Client: The target is a bacterial ParB/Sulfiredoxin domain-containing protein.

Target sequence: MAKPSTADIIWLTDVEEHDYAAAASYLALLWREDRVAEVVEHLQAAPLVQFRAKDIFRASQLSLLGISNSHVEKDRSKIRKGEGLSPLLLVRDEANGKVVIADGYHRLCALYGVDEDAWVHCKIV

Starting minibinder: YSPEERRMLLRLGDALAEGKPGLEAFREEIHAAPPEVVRAVQQVLQEHDGDKEAVRAYLERLRAQ

The predicted pose of the binder on its target:
């Protein structure tokens, strides 16, 4: 089977509705509920934008996972099959000089493995 | 993990078991933590897709080491 390439990456035209709930659930482990609610409301209203996979990843300060992680493998398989990816949900944490990946960390890892220079569809607030 | 990273990760595991009051206390601790400790916690949460049961299981294995 041929390796996926940047040309094979298909993005949904908008964020899947359940991804906002997933982002809220993750952020609630780290932030107070009122801050989480405000951030998610802003994400829902934000426009879709694009950043390079490598730029998002470096700003996140997280470690890269490979396909040995089952969630990353699932997302790589979606790319290979031409299934649409939901845009990432990102939050600027200016106080700490980083970007929080509220939803889509495994998708980012999968995309990075395809092409670190790929344009990633996302919302950022 | 450094000793401080390990301590905070094990605090997360305890906080998850305690529920809301434990998580409220944990948020205060993580807010004051050094950046490398915050990163370690975020990395564990992200690797398990925020799945509280998976995180607890991972942290219980960490405790046994």
């Amino acid at each position: 089977m041929a390796k996926p390439s940047t040309a094979d990456i298909i993005w949904l035209t908008d964020v899947e509705e359940h991804d906002y709930a997933a982002a809220a659930s993750y952020l609630a482990l780290l932030w107070r509920e009122d801050r989480v609610a405000e951030v998610v409301e802003h994400l829902q209203a934000a426009p879709l934008v694009q950043f390079r996979a490598k730029d998002i990843f470096r700003a996140s300060q997280l470690s890269l996972l490979g396909i040995s992680n089952s969630h990353v493998e699932k997302d790589r398989s979606k790319i290979r099959k031409g299934e649409g990816l939901s845009p990432l949900l990102l939050v600027r944490d200016e106080a700490n000089g980083k970007v929080v990946i509220a939803d889509g960390y495994h998708r980012l890892c999968a995309l990075y493995g395809v092409d670190e220079d790929a344009w990633v569809h996302c919302k950022i607030v | 993990y450094s000793p401080e990273e390990r301590r905070m990760l094990l605090r997360l595991g305890d906080a998850l078991a305690e529920g809301k009051p434990g998580l409220e206390a944990f948020r205060e601790e993580i807010h004051a933590a050094p950046p490398e400790v915050v990163r370690a916690v975020q990395q564990v949460l992200q690797e398990h897709d925020g799945d509280k049961e998976a995180v607890r299981a991972y942290l219980e294995r960490l405790r046994a080491q």

Consultant: All structures and outcomes here are computed rather than measured, with effects on binding predicted by scoring modelled interfaces.

Client: How does the first round, R39Y in the binder, turn out?

Consultant: It scores below the start, which remains the working design. R39, on helix 3, lies against target Q61 and hydrogen bonds to it. The tyrosine cannot be placed reliably, so losing that bond is only a plausible explanation.

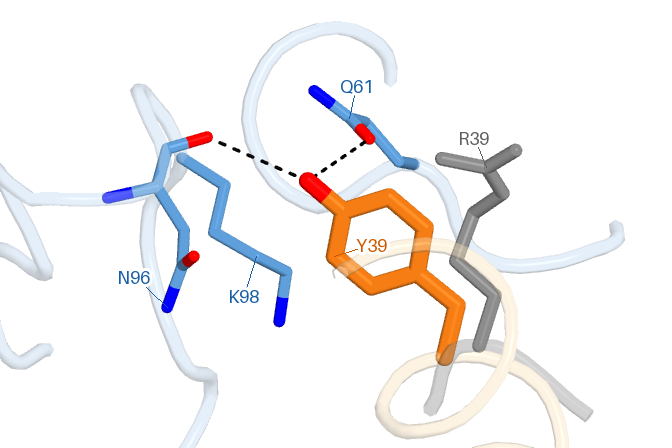
R39Y is shown with the old side chain in gray, the new in orange, and target Q61, N96 and K98 in blue. Each close-up shows one of several predicted models, with close polar atoms joined by dashes; only those that persist from model to model count as bonds in the text.

Client: What about L45K, on the same helix?

Consultant: It is predicted to destabilize the complex greatly. L45 rests on a hydrophobic patch formed by target Y26, L29 and L30. The lysine's position is uncertain, but a charge probably suits that patch poorly.

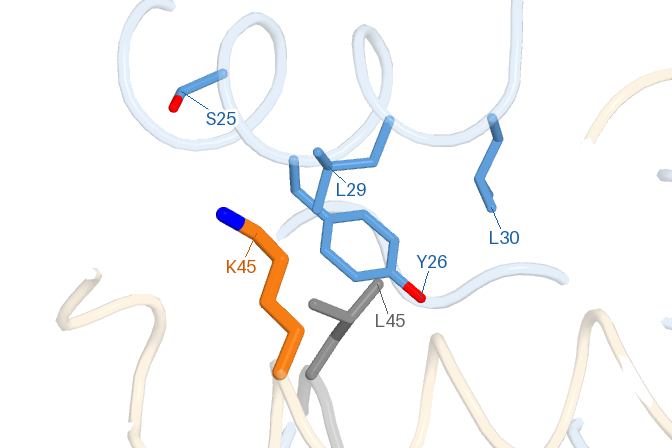
L45K is shown with target S25, Y26, L29 and L30.

Client: And Q46S?

Consultant: It scores far above the start and becomes the working design. Glutamine hydrogen bonds to target Y26, the I101 backbone and, through its own backbone, H106, while touching Y26, L62 and Y105. Serine keeps just the Y26 bond and Y105 contact, and binder D49 trades packing against target H106 for a hydrogen bond. A smaller side chain may let this region settle more comfortably.

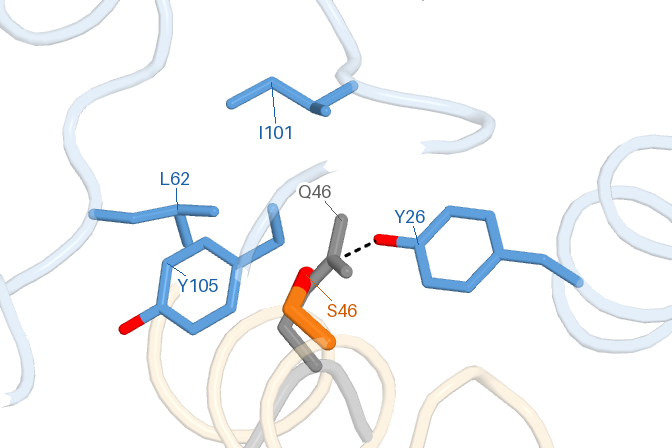
Q46S is shown with target Y26, L62, I101 and Y105.

Client: What does V41S do?

Consultant: It is inferior by the score. V41, on helix 3, only grazes target L30, and serine makes no consistent target contact. The cost may come from poorer hydrophobic packing within the binder.

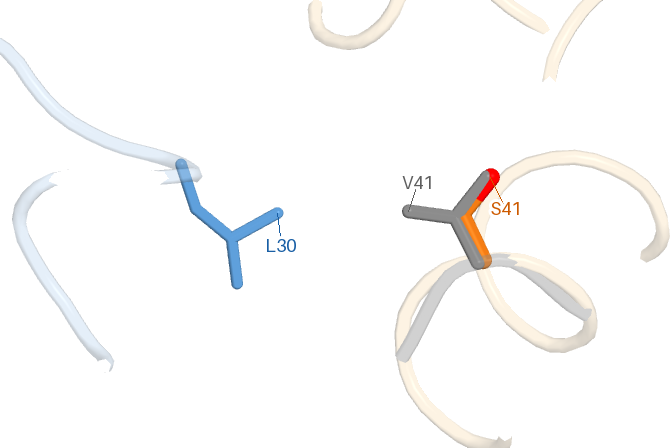
V41S is shown beside target L30.

Client: How does Q42F fare?

Consultant: It scores below the working design. Q42 touches target L30 and hydrogen bonds to K98. Phenylalanine reaches Y26 and V100 as well but cannot make that bond, suggesting that the polar link is worth more than the added surface.

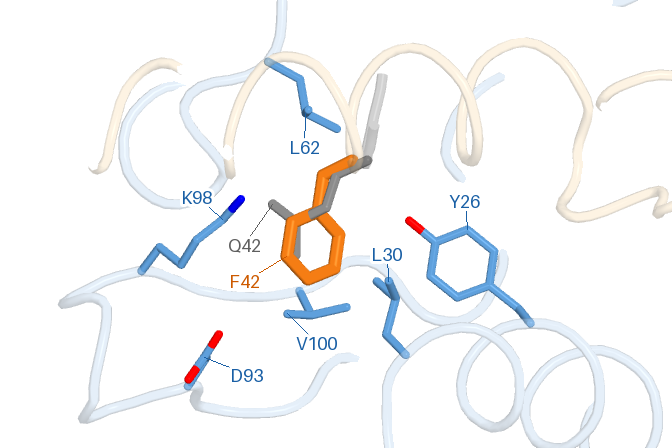
Q42F is shown with target Y26, L30, K98 and V100.

Client: What happens with F26L, on helix 2?

Consultant: It is predicted to be strongly destabilizing. Both side chains merely brush target L29, so the contacts don't explain it. The ring may support the binder's own fold.

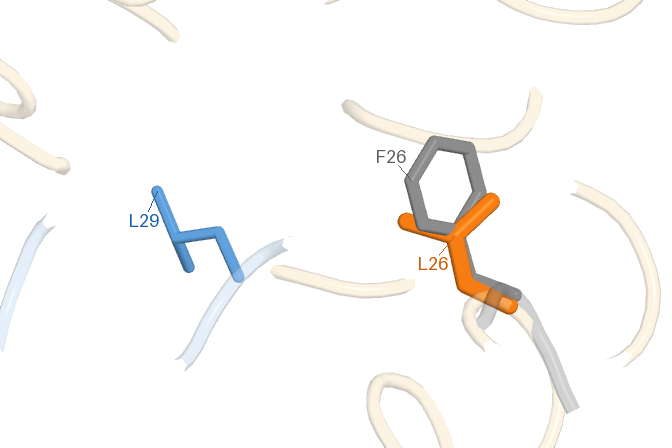
F26L is shown beside target L29.

Client: And V38D, on helix 3?

Consultant: It scores about level and is not kept. Valine hardly reaches target K98, whereas aspartate forms a salt bridge with it. Binder Q42 loses its hydrogen bond to that lysine, however, so the changes may cancel.

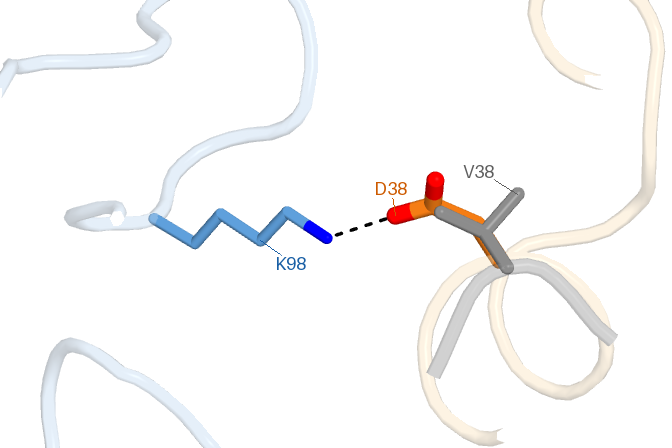
V38D is shown beside target K98.

Client: What comes of G50N, in the loop after helix 3?

Consultant: The score is essentially unchanged, so glycine stays. G50 skims target S25, Y26 and L29, while asparagine hydrogen bonds to S25 and leans on Y26. Binder I30 gains contact with target L30 as binder L45 loses it. Binder S46 loses its bond to target Y26, and D49 goes from bonding to packing against target H106. Gains and losses seem to balance.

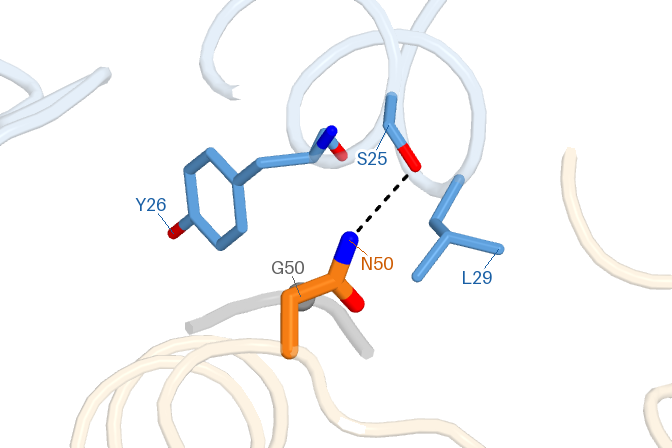
G50N is shown with target S25, Y26 and L29.

Client: How about E47F, on helix 3?

Consultant: It scores far below the working design. Both residues touch target L65 and bond to H106 through their backbone. Binder D49 exchanges its hydrogen bond to target H106 for simple packing, so the ring may disturb the neighboring loop.

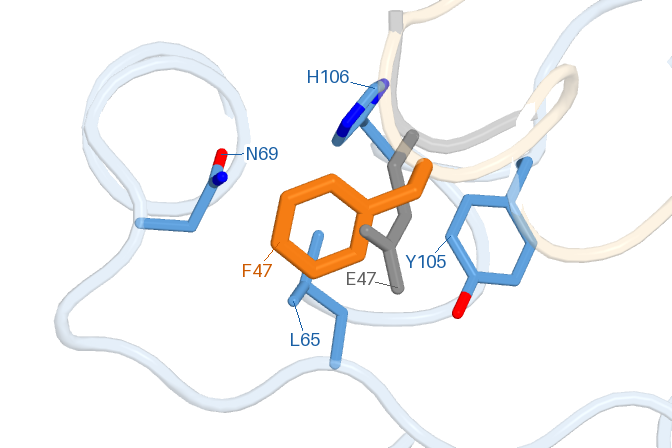
E47F is shown with target L65, N69, Y105 and H106.

Client: And E47R?

Consultant: It is inferior by the score, though less severely. The contacts with target L65 and H106 persist and give no explanation. Glutamate's negative charge may matter.

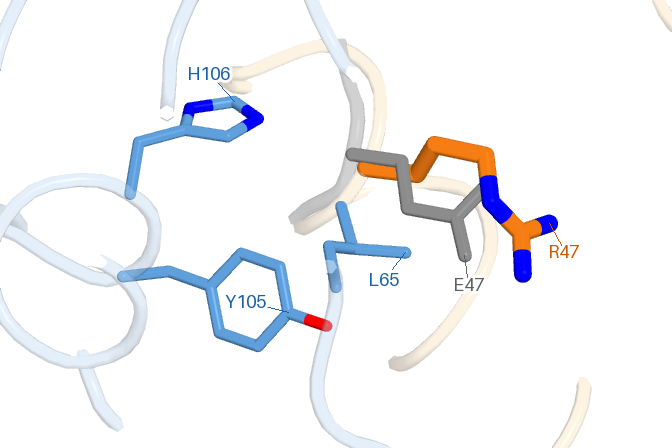
E47R is shown with target L65, Y105 and H106.

Client: What does the G50A round show?

Consultant: This substitution is predicted to stabilize the complex and joins Q46S in the working design. Alanine turns a glancing contact with target Y26 into real packing. Binder I30 also meets target L30, although binder K52 leaves target L29. A methyl group seems to fill the space without costing the hydrogen bonds that asparagine does.

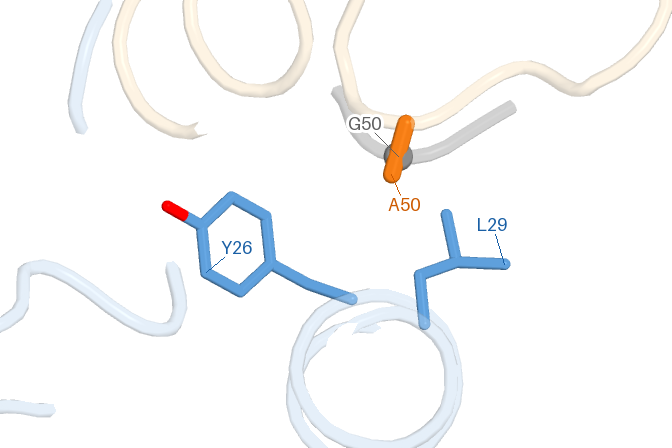
G50A is shown with target Y26 and L29.

Client: What about D49T, next door?

Consultant: It scores below the new working design. Aspartate sits against target H106 and hydrogen bonds to it, while threonine only grazes H71 and H106. That looser fit probably accounts for the drop.

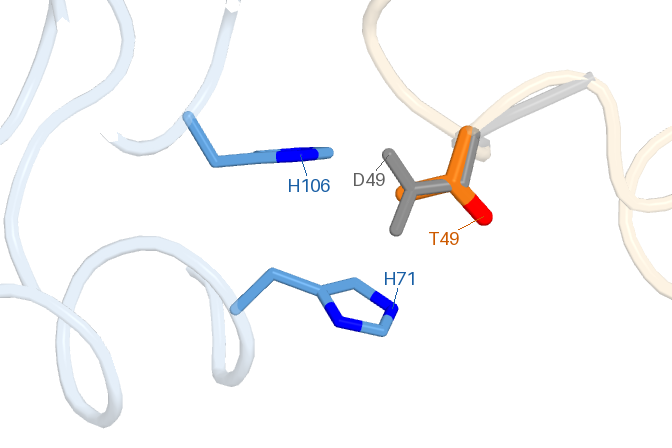
D49T is shown with target H71 and H106.

Client: How does L23F, on helix 2, do?

Consultant: It is far inferior by the score. Either side chain rests against target L29, so the contacts leave the reason open. The larger ring might crowd its surroundings.

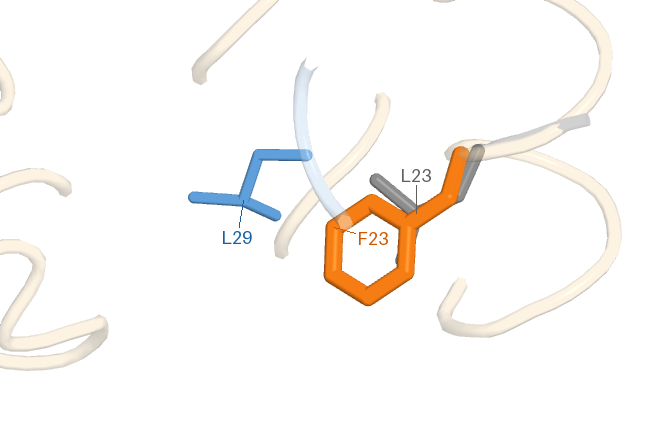
L23F is shown beside target L29.

Client: And D49Y?

Consultant: It is predicted to destabilize the complex greatly. Aspartate bonds to target H106, whereas the tyrosine has no dependable modelled position. It may be too bulky for this loop site, but that is tentative.

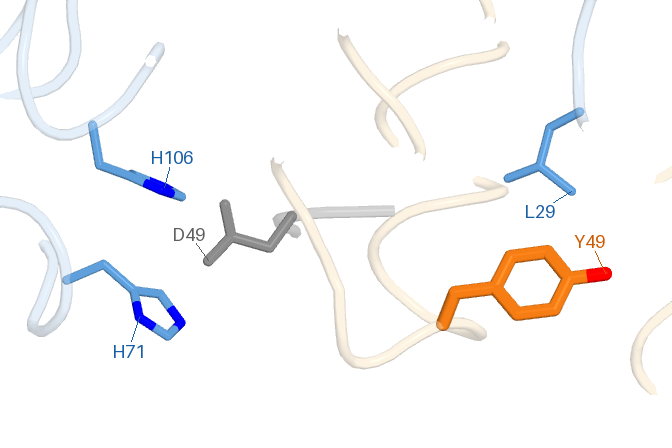
D49Y is laid onto the earlier design's pose, with target L29, H71 and H106.

Client: What does F26I give?

Consultant: It scores far below the working design, with the same faint contact to target L29. As leucine also fares badly, I infer that the ring has a structural role that smaller aliphatic side chains cannot fill.

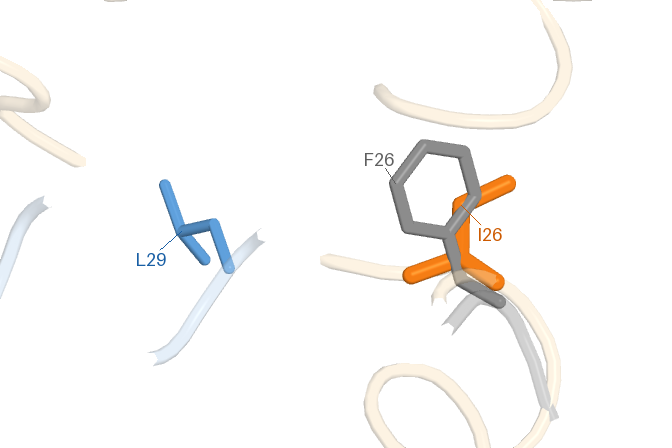
F26I is shown beside target L29.

Client: How about L45I?

Consultant: It is superior by the score and is carried forward with Q46S and G50A. Isoleucine covers target Y26, L29 and L30 just as leucine does, so the contacts don't distinguish them. Its branching may fit this hydrophobic patch more closely.

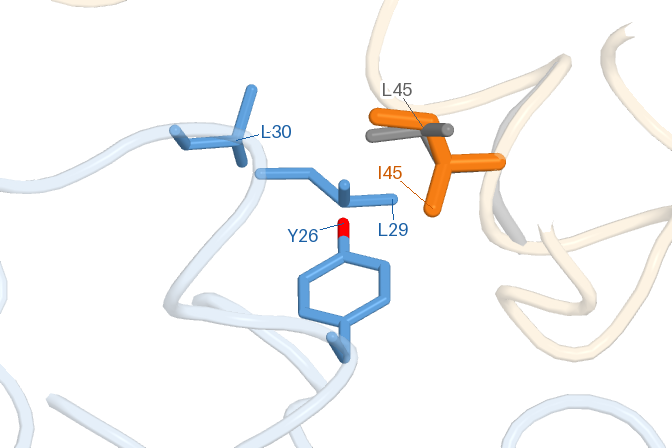
L45I is shown with target Y26, L29 and L30.

Client: What happens with E47D?

Consultant: It scores far below the updated working design. Glutamate touches target L65 and makes a backbone bond to H106, but aspartate's placement is unresolved. Charge alone is evidently insufficient; together with the phenylalanine and arginine results, this suggests that both length and charge count.

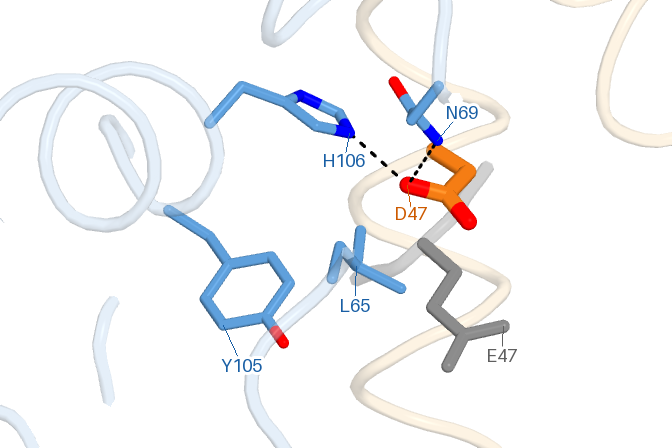
E47D is shown with target L65, N69, Y105 and H106.

Client: And D49E?

Consultant: It is predicted to be strongly destabilizing. In the current working design, D49 touches target H106 without a hydrogen bond. Glutamate adds one, and binder A50 reaches target S25, but binder E47 loses its backbone bond to H106. The longer side chain may make its bond by displacing the nearby backbone.

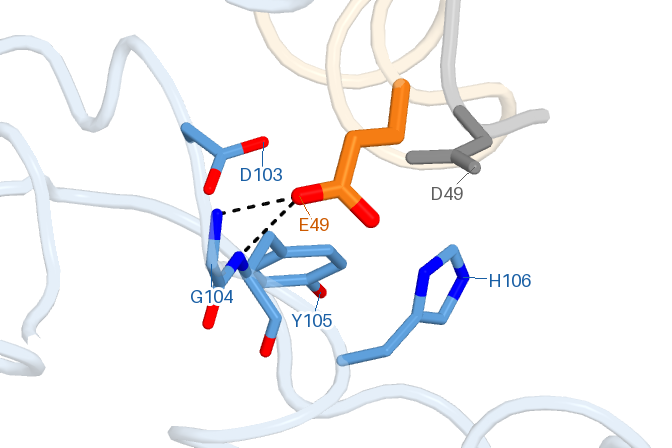
D49E is shown with target D103, G104, Y105 and H106.

Client: What does S46D do?

Consultant: It is far inferior by the score. Aspartate keeps serine's bond to target Y26 and contact with Y105, adding packing against Y26 and a backbone bond to H106. Binder E47 again loses its own bond to that histidine. Glutamine at 46 makes the same extra contacts and also scores far below serine, so this site probably prefers a small, neutral residue.

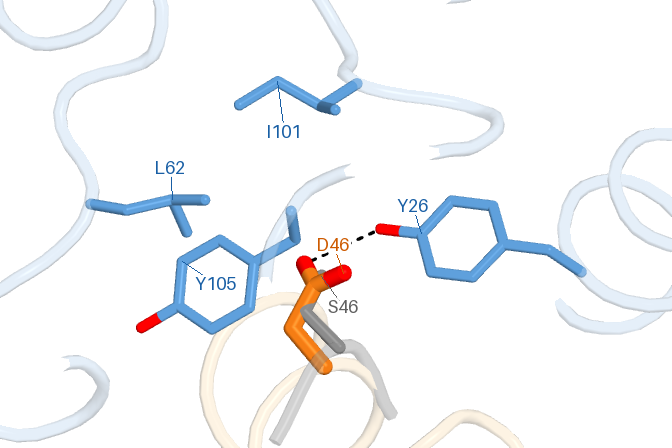
S46D is shown with target Y26, L62, I101 and Y105.

Client: Which design is best overall?

Consultant: The one carrying L45I, Q46S and G50A. It scores far above the start, and its interface is predicted with confidence.

Final sequence: YSPEERRMLLRLGDALAEGKPGLEAFREEIHAAPPEVVRAVQQVISEHDADKEAVRAYLERLRAQ

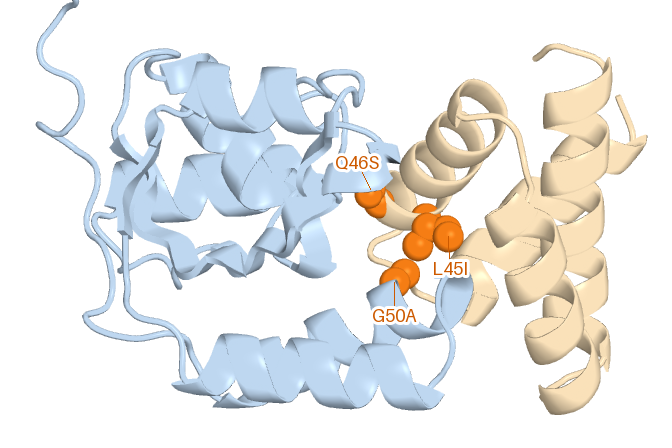
The final complex is shown with the target in pale blue, the binder in pale orange, and side chains that differ from the start as orange spheres.

Client: So what does this target want from a binder?

Consultant: The predictions favor compact hydrophobic side chains against target Y26, L29 and L30, with isoleucine at binder position 45 and alanine at 50, supported by I30 and K52. At 46 they favor serine, which hydrogen bonds to target Y26 with little bulk. Near target L65 and H106, binder E47 and D49 outscore every replacement tried, even the other acidic residue.

They also favor keeping binder Q42 for target K98, R39 for target Q61, and L23 and F26 on helix 2. Binder R27 bonds to the backbone of target A28 and W31, and binder Q43 to target S63 and Y105, though neither position is varied here.

The predictions argue against a positive charge at 45, a larger residue at 46, and new aromatic rings at 23, 39, 42, 47 or 49. They also give no reward here for a new contact that costs a neighboring residue its hydrogen bond.